Designing a helical minibinder against a Flavobacteriaceae response regulator

The site on this response regulator poses a problem of covering a largely nonpolar patch that has charged residues at its borders. A binder must fit the hydrophobic side chains of neighboring helices and loops without stranding polar groups against them. All structures and outcomes here come from computation, not measurement.

Target sequence: MNTAINTVCIIDDDPIYVFGTKKIMESLNFCNHFIVHTNGKKAIDYLIPKLLANDTLPDVILLDLNMPIMDGWQVLDELVKISSSQRIKIYIVSSSVDSRDLKRAKQYELVCNYIVKPFSLDTVHNLIKDIEQRL

Starting binder: SEKKKKKKLIKESFMKALKRVEENPEDDFIDDYFDDLEDNNEFDDEEKKRIDLAKTYAKLLRKILLKKLANQ

Predicted starting complex, target first:
Amino acid sequence: MNTAINTVCIIDDDPIYVFGTKKIMESLNFCNHFIVHTNGKKAIDYLIPKLLANDTLPDVILLDLNMPIMDGWQVLDELVKISSSQRIKIYIVSSSVDSRDLKRAKQYELVCNYIVKPFSLDTVHNLIKDIEQRL
Amino acid sequence: SEKKKKKKLIKESFMKALKRVEENPEDDFIDDYFDDLEDNNEFDDEEKKRIDLAKTYAKLLRKILLKKLANQ
């Protein structure tokens, strides 16, 4: 059993994706804990105080772009205002491959990669490999 | 609302499917299960996309669990 990753934070309002991803990652013993936020505002209310206090952060954040109240781009824009956000490892997860979104994502240094839903087995293994290389 | 009820139905059907996969991953039920769901309800294109996503995750979980059984 390997628990190199302790906490994964999922920021996504899609219950199919959230529940499915948790089950897949649990079946692979990917991490010990999940934190879920269903909109960007809740995610920011959670993350910003921890960044300002230099508190413990999730090891990995899976961030959806399309969310109510505050979308994923707005979340990224708020996080980059805080210098300590460089500690965050974010993977953007989206239902489509849009070259404009891919180019935009590359402008955010805290974004590690861009992943298309739904996950294949290869996608999950590549995600694990990418995360482990950055530890 | 009717749209809210359909969202809940899809979510609950998905959760049931995942539990069933966990209980017996060798049972190849997923396509029939979701076909029945679609046959008994009128889903719009967005709802059908949600169901396709649910099928994909259920099949992925099944594949992972079958690999684990094969390695035991």

The binder presents its first and third helices to the target's Pro15 to Leu28 stretch and Pro118 to Leu121 segment, with the target's Asp14 and Lys23 supplying charges. Each trial is compared with the parent sequence, meaning the best design so far.

Trial 1. R50Y+Y57I+I64F changes the binder's third helix. Arg50 forms a salt bridge with target Asp14, Tyr57 lies against target Tyr17, Gly20, Ile24 and Pro118, and Ile64 meets target Ile24, Leu28 and Leu121. The prediction flags a large affinity loss. No reliable pose emerges, so the damage cannot be traced to one swap.

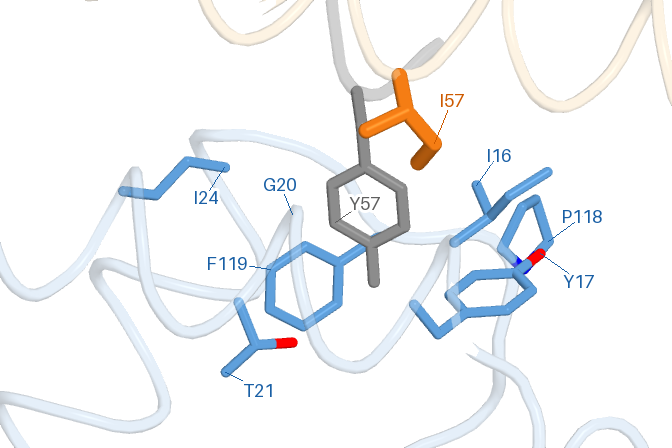
Y57I near target Tyr17, Gly20, Ile24 and Pro118, with the old side chain gray, the new one orange and target residues blue. These views use one predicted model apiece and draw its polar contacts as dashes; the text goes by what most predictions agree on, which may be fewer bonds.

Trial 2. F14W+K63F+I64T alters binder Phe14, which covers target Ile16, Phe19 and Gly20, along with Lys63, which grazes target Leu121, and Ile64 in its nonpolar patch. The variant is predicted to fall far short of the parent sequence. Its placement is uncertain. Tryptophan may be too bulky, or threonine too small and polar.

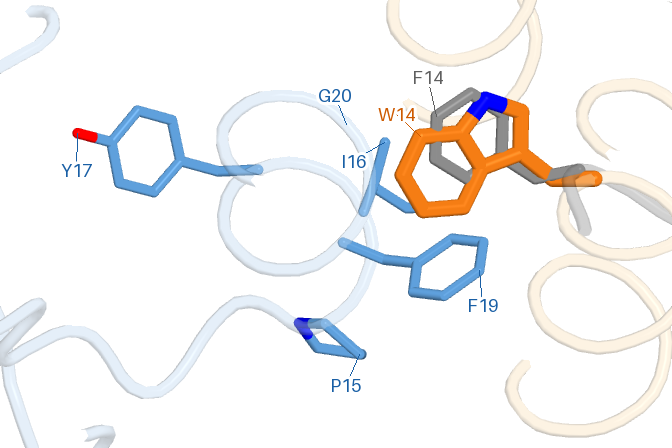
F14W beside target Ile16, Phe19 and Gly20.

Trial 3. L18W+L60Y replaces binder Leu18, against target Phe19 and Lys23, and Leu60, nestled among target Ile24, Phe119, Ser120 and Leu121. Under these swaps, predicted binding is much worse. The model finds no convincing arrangement, perhaps because one or both rings overfill spaces that fit leucine.

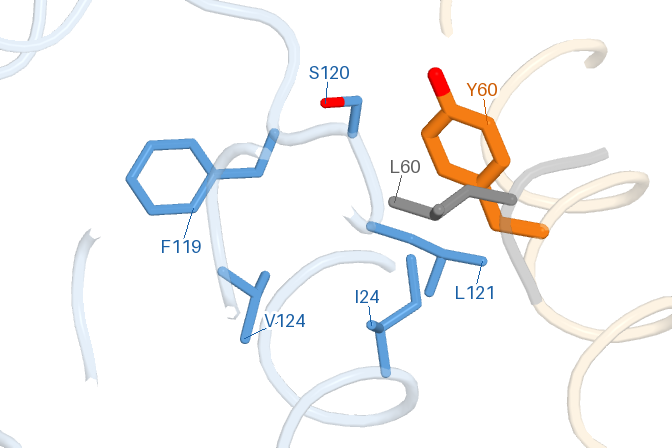
L60Y among target Ile24, Phe119, Ser120 and Leu121.

Trial 4. I10L+L53I+Y57S changes binder Ile10, which brushes target Ile16, Leu53, which rests on target Ile16 and Pro118, and the broadly contacting Tyr57. The predicted call is reduced binding. Leu10 remains marginal, Ile53 and Ser57 only skim the target, and binder Ile64 loses target Ile24. Thinner packing along the third helix is the likely cost.

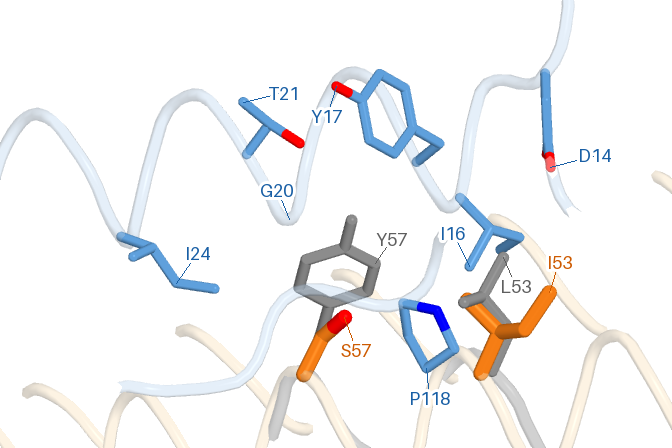
Y57S and L53I near target Ile16, Gly20, Ile24 and Pro118.

Trial 5. F14Y+L61K+K68R involves binder Phe14, over target Ile16, Phe19 and Gly20, Leu61, against target Ile24, and Lys68, hydrogen-bonded to the backbone of target Ser27. What this does in the model is sharply reduce binding. There is no dependable pose to inspect, but a hydroxyl at 14 or a charge at 61 could be costly to bury.

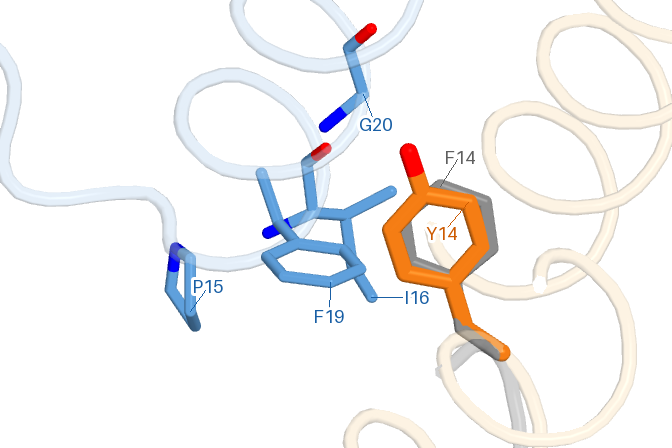
F14Y near target Ile16, Phe19 and Gly20, with the variant laid onto the earlier design's pose.

Trial 6. R50A+Y57R replaces the binder arginine paired with target Asp14 and the tyrosine lying across target Gly20. The flag is a large predicted affinity loss. The binder has no well-defined placement. Alanine cannot make the salt bridge, and arginine at 57 would bring charge onto a mostly nonpolar surface, so either may contribute.

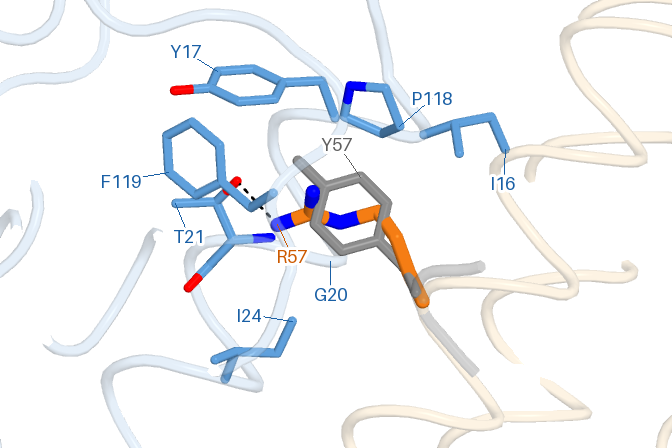
Y57R facing target Tyr17, Gly20, Ile24 and Pro118.

Trial 7. I10H+Y57T changes binder Ile10, at the fringe of target Ile16, and again Tyr57, which reaches from target Tyr17 to Pro118. The binder bearing them is predicted to underperform the parent sequence badly. His10 packs more fully on target Ile16, but Thr57 retains only Gly20. The missing ring coverage probably outweighs that gain.

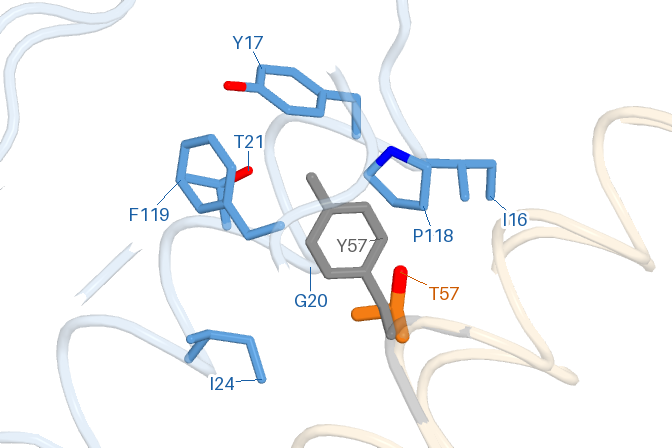
Y57T near target Tyr17, Gly20, Ile24 and Pro118.

Trial 8. Y57V+I64F swaps the binder residues flanking target Ile24, with Tyr57 toward Gly20 and Ile64 toward Leu28. Modelled binding is far worse, and no trustworthy pose results. Both replacements are hydrophobic, which suggests that shape matters as well as nonpolar character.

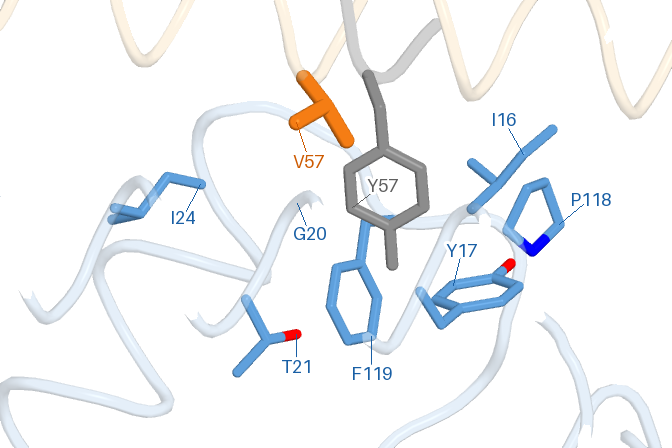
Y57V near target Tyr17, Gly20 and Ile24.

Trial 9. L60R+L61E replaces the adjacent binder leucines on target Ile24, of which Leu60 also meets Phe119, Ser120 and Leu121. The prediction calls this a loss of binding. The pose shifts, leaving Arg60 just brushing target Ile24 while Glu61 meets target Phe19 and forms a salt bridge with Lys23. That ion pair apparently cannot repay the lost hydrophobic packing.

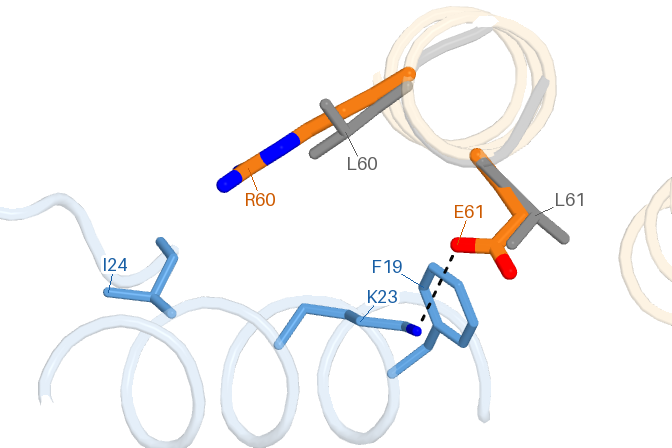
L60R and L61E with target Phe19, Lys23 and Ile24, the old binder laid onto the new pose.

Trial 10. M15K+T56S changes binder Met15, on target Phe19, and Thr56, on target Pro118. The computed effect is to boost binding, and this becomes the parent sequence. Lys15 and Ser56 keep the same partners. Lysine's hydrocarbon stem can lie on a ring while its charge stays in water, but the contacts do not explain the gain.

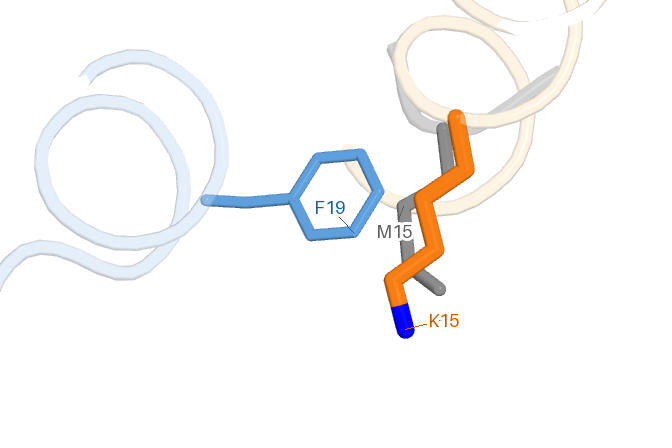
M15K beside target Phe19.

Trial 11. K15Y+L18Q+K68N alters binder Lys15 on target Phe19, Leu18 on target Phe19 and Lys23, and Lys68 at the backbone of target Ser27. The prediction flags little change in affinity, so the parent sequence stands. Tyr15 and Gln18 both meet target Phe19, and Asn68 keeps the hydrogen bond. Binder Leu61 trades target Ile24 for Lys23. Preserving the Phe19 and Ser27 contacts may be why these swaps are tolerated.

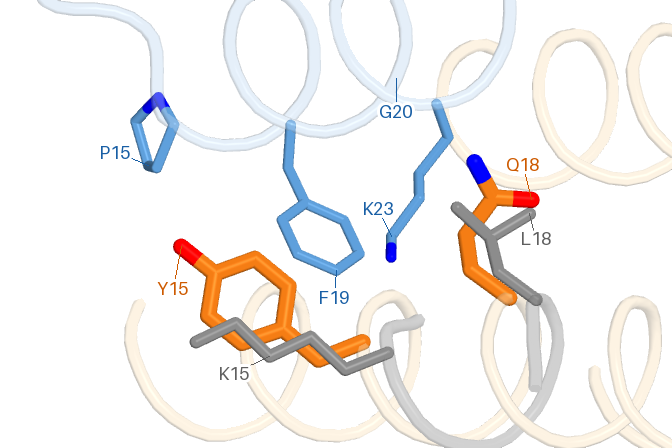
L18Q and K15Y near target Phe19 and Lys23.

Trial 12. K15Y+K67W replaces the binder lysines resting on target Phe19 and Leu121, respectively. The variant is predicted to perform like the parent sequence and is not kept. Tyr15 holds target Phe19, while Trp67 finds no lasting partner, suggesting that position 67 contributes little.

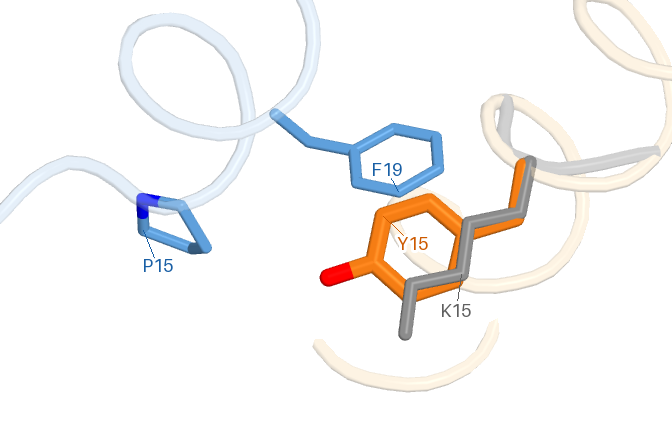
K15Y beside target Pro15 and Phe19.

Trial 13. K11G+L18D changes binder Lys11, against target Pro15, and Leu18, against target Phe19 and Lys23. Under this pair, expected binding is much worse. No pose is reliable. Glycine and aspartate both favor helices poorly and offer little packing surface, so the first helix may lose stability as well as contact.

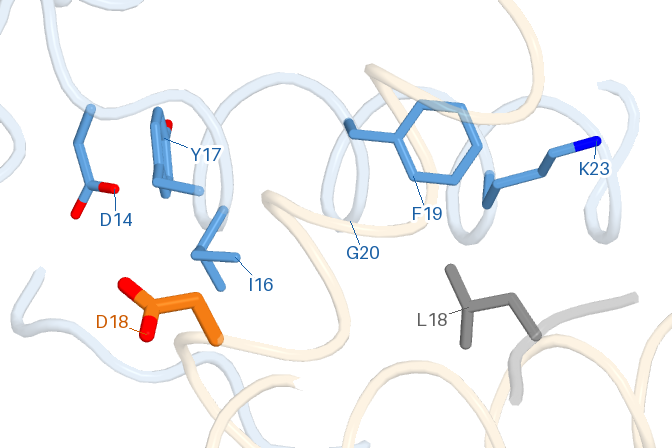
L18D near target Phe19 and Lys23, with the variant laid onto the earlier design's pose.

Trial 14. L61S+K67R replaces binder Leu61, on target Ile24, and Lys67, on target Leu121. The predicted call is greatly reduced binding. Ser61 meets target Phe19 instead, Arg67 has no stable contact, and the salt bridge from binder Glu22 to target Lys23 disappears. Since position 67 tolerated losing its contact in trial 12, the missing leucine is the likelier cause.

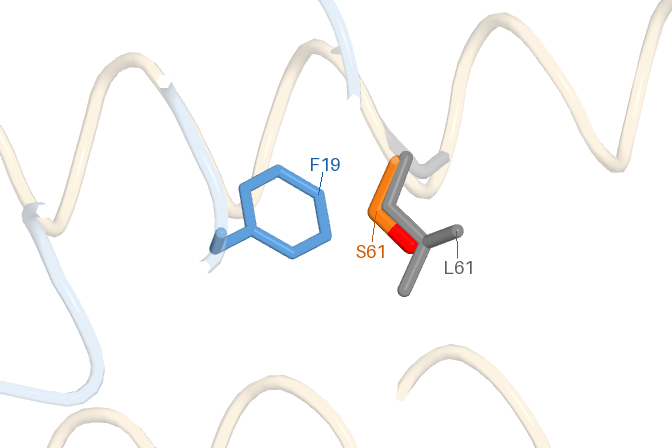
L61S with target Phe19, the old binder laid onto the new pose.

Trial 15. K11L+L18M revisits binder Lys11, on target Pro15, and Leu18, on target Phe19 and Lys23. What the pair does, by prediction, is improve binding, making it the parent sequence. Leu11 reaches target Ile16 as well as Pro15, while Met18 keeps the leucine's partners. Wider nonpolar coverage is a plausible reason, though neither swap is tested alone.

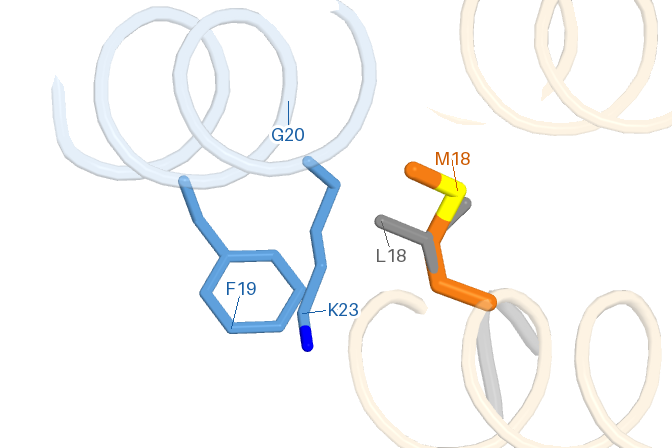
L18M against target Phe19, Gly20 and Lys23.

Trial 16. F14I+R50K changes binder Phe14, over target Ile16, Phe19 and Gly20, and Arg50, which pairs with target Asp14 and here also touches Ile16. The flag is essentially unchanged predicted affinity, and the swaps are dropped. Lys50 preserves the salt bridge. Ile14 gives up target Gly20, but binder Met18 picks it up, which may compensate.

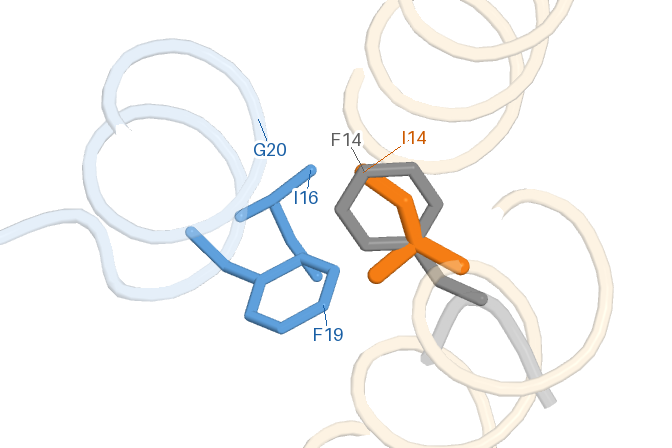
F14I near target Ile16, Phe19 and Gly20.

Trial 17. I51V+L53K+K67I alters binder Ile51, which has no persistent target contact, Leu53, on target Ile16 and Pro118, and Lys67, on target Leu121. This binder is predicted to outperform the parent sequence and replaces it. Lys53 adds a salt bridge to target Asp14 while still packing on Ile16. Val51 stays off the interface and Ile67 only grazes target Leu121, which binder Lys63 now covers. The new ion pair is the most evident explanation, even as binder Tyr57 loses target Ile24 and a hydrogen bond to Thr21.

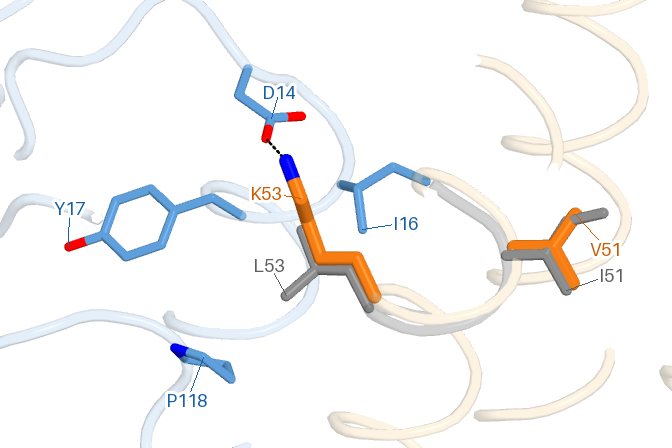
L53K and I51V with target Asp14, Ile16, Tyr17 and Pro118.

Trial 18. K53N+I64M replaces binder Lys53, engaged with target Asp14 and Ile16, and Ile64, on target Ile24 and Leu28. Predicted binding is about the same, so the parent sequence stays. Met64 keeps both partners, whereas Asn53 loses the salt bridge and scarcely reaches target Ile16. Either that bridge matters less than trial 17 suggests, or other changes, such as binder Tyr57 regaining target Pro118, offset its loss.

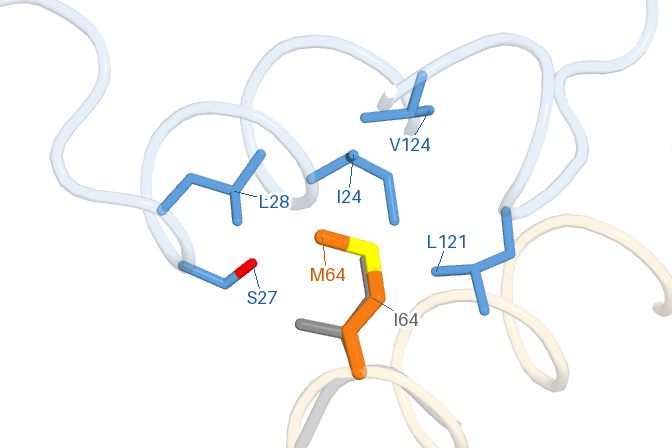
I64M near target Ile24 and Leu28.

The best design is that of trial 17, carrying K11L+M15K+L18M+I51V+L53K+T56S+K67I. It has a confidently modelled interface and is predicted to bind far better than the start.

Final binder: SEKKKKKKLILESFKKAMKRVEENPEDDFIDDYFDDLEDNNEFDDEEKKRVDKAKSYAKLLRKILLIKLANQ

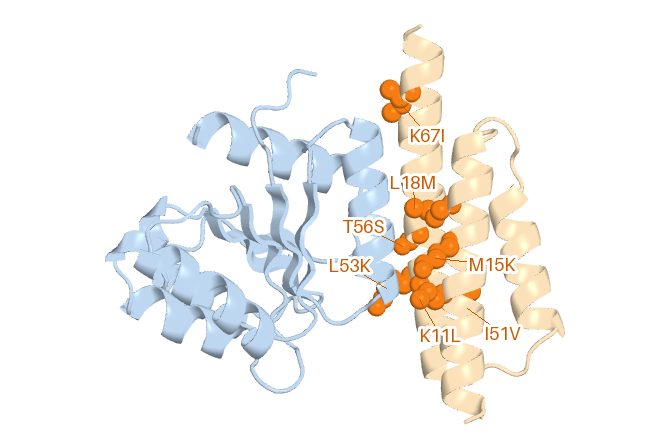
The final complex, with the target pale blue, the binder pale orange and side chains that differ from the start as orange spheres.

The predictions favor a well-fitted nonpolar center on the binder's third helix, with Tyr57 over target Tyr17 and Gly20, Leu60 and Leu61 around target Ile24, and isoleucine or methionine at 64 against target Leu28. Glycine leaves room for a ring to lie close, which may explain why every variant replacing Tyr57 fares worse. On the first helix, they favor leucine at 11, phenylalanine or isoleucine at 14 and methionine at 18, covering target Pro15, Ile16 and Phe19.

At the rim, the models favor a positive residue at binder position 50, and perhaps 53, for target Asp14. Binder Glu22 pairs with target Lys23, and lysine or asparagine at 68 reaches the backbone of target Ser27. Binder positions 15 and 67 appear permissive. Because the swaps came in groups, the cautions are inferences: avoid charged or small polar residues at 60 and 61, larger rings at 14, aromatics at 18, 60 and 64, and glycine or aspartate in the first helix's contact face.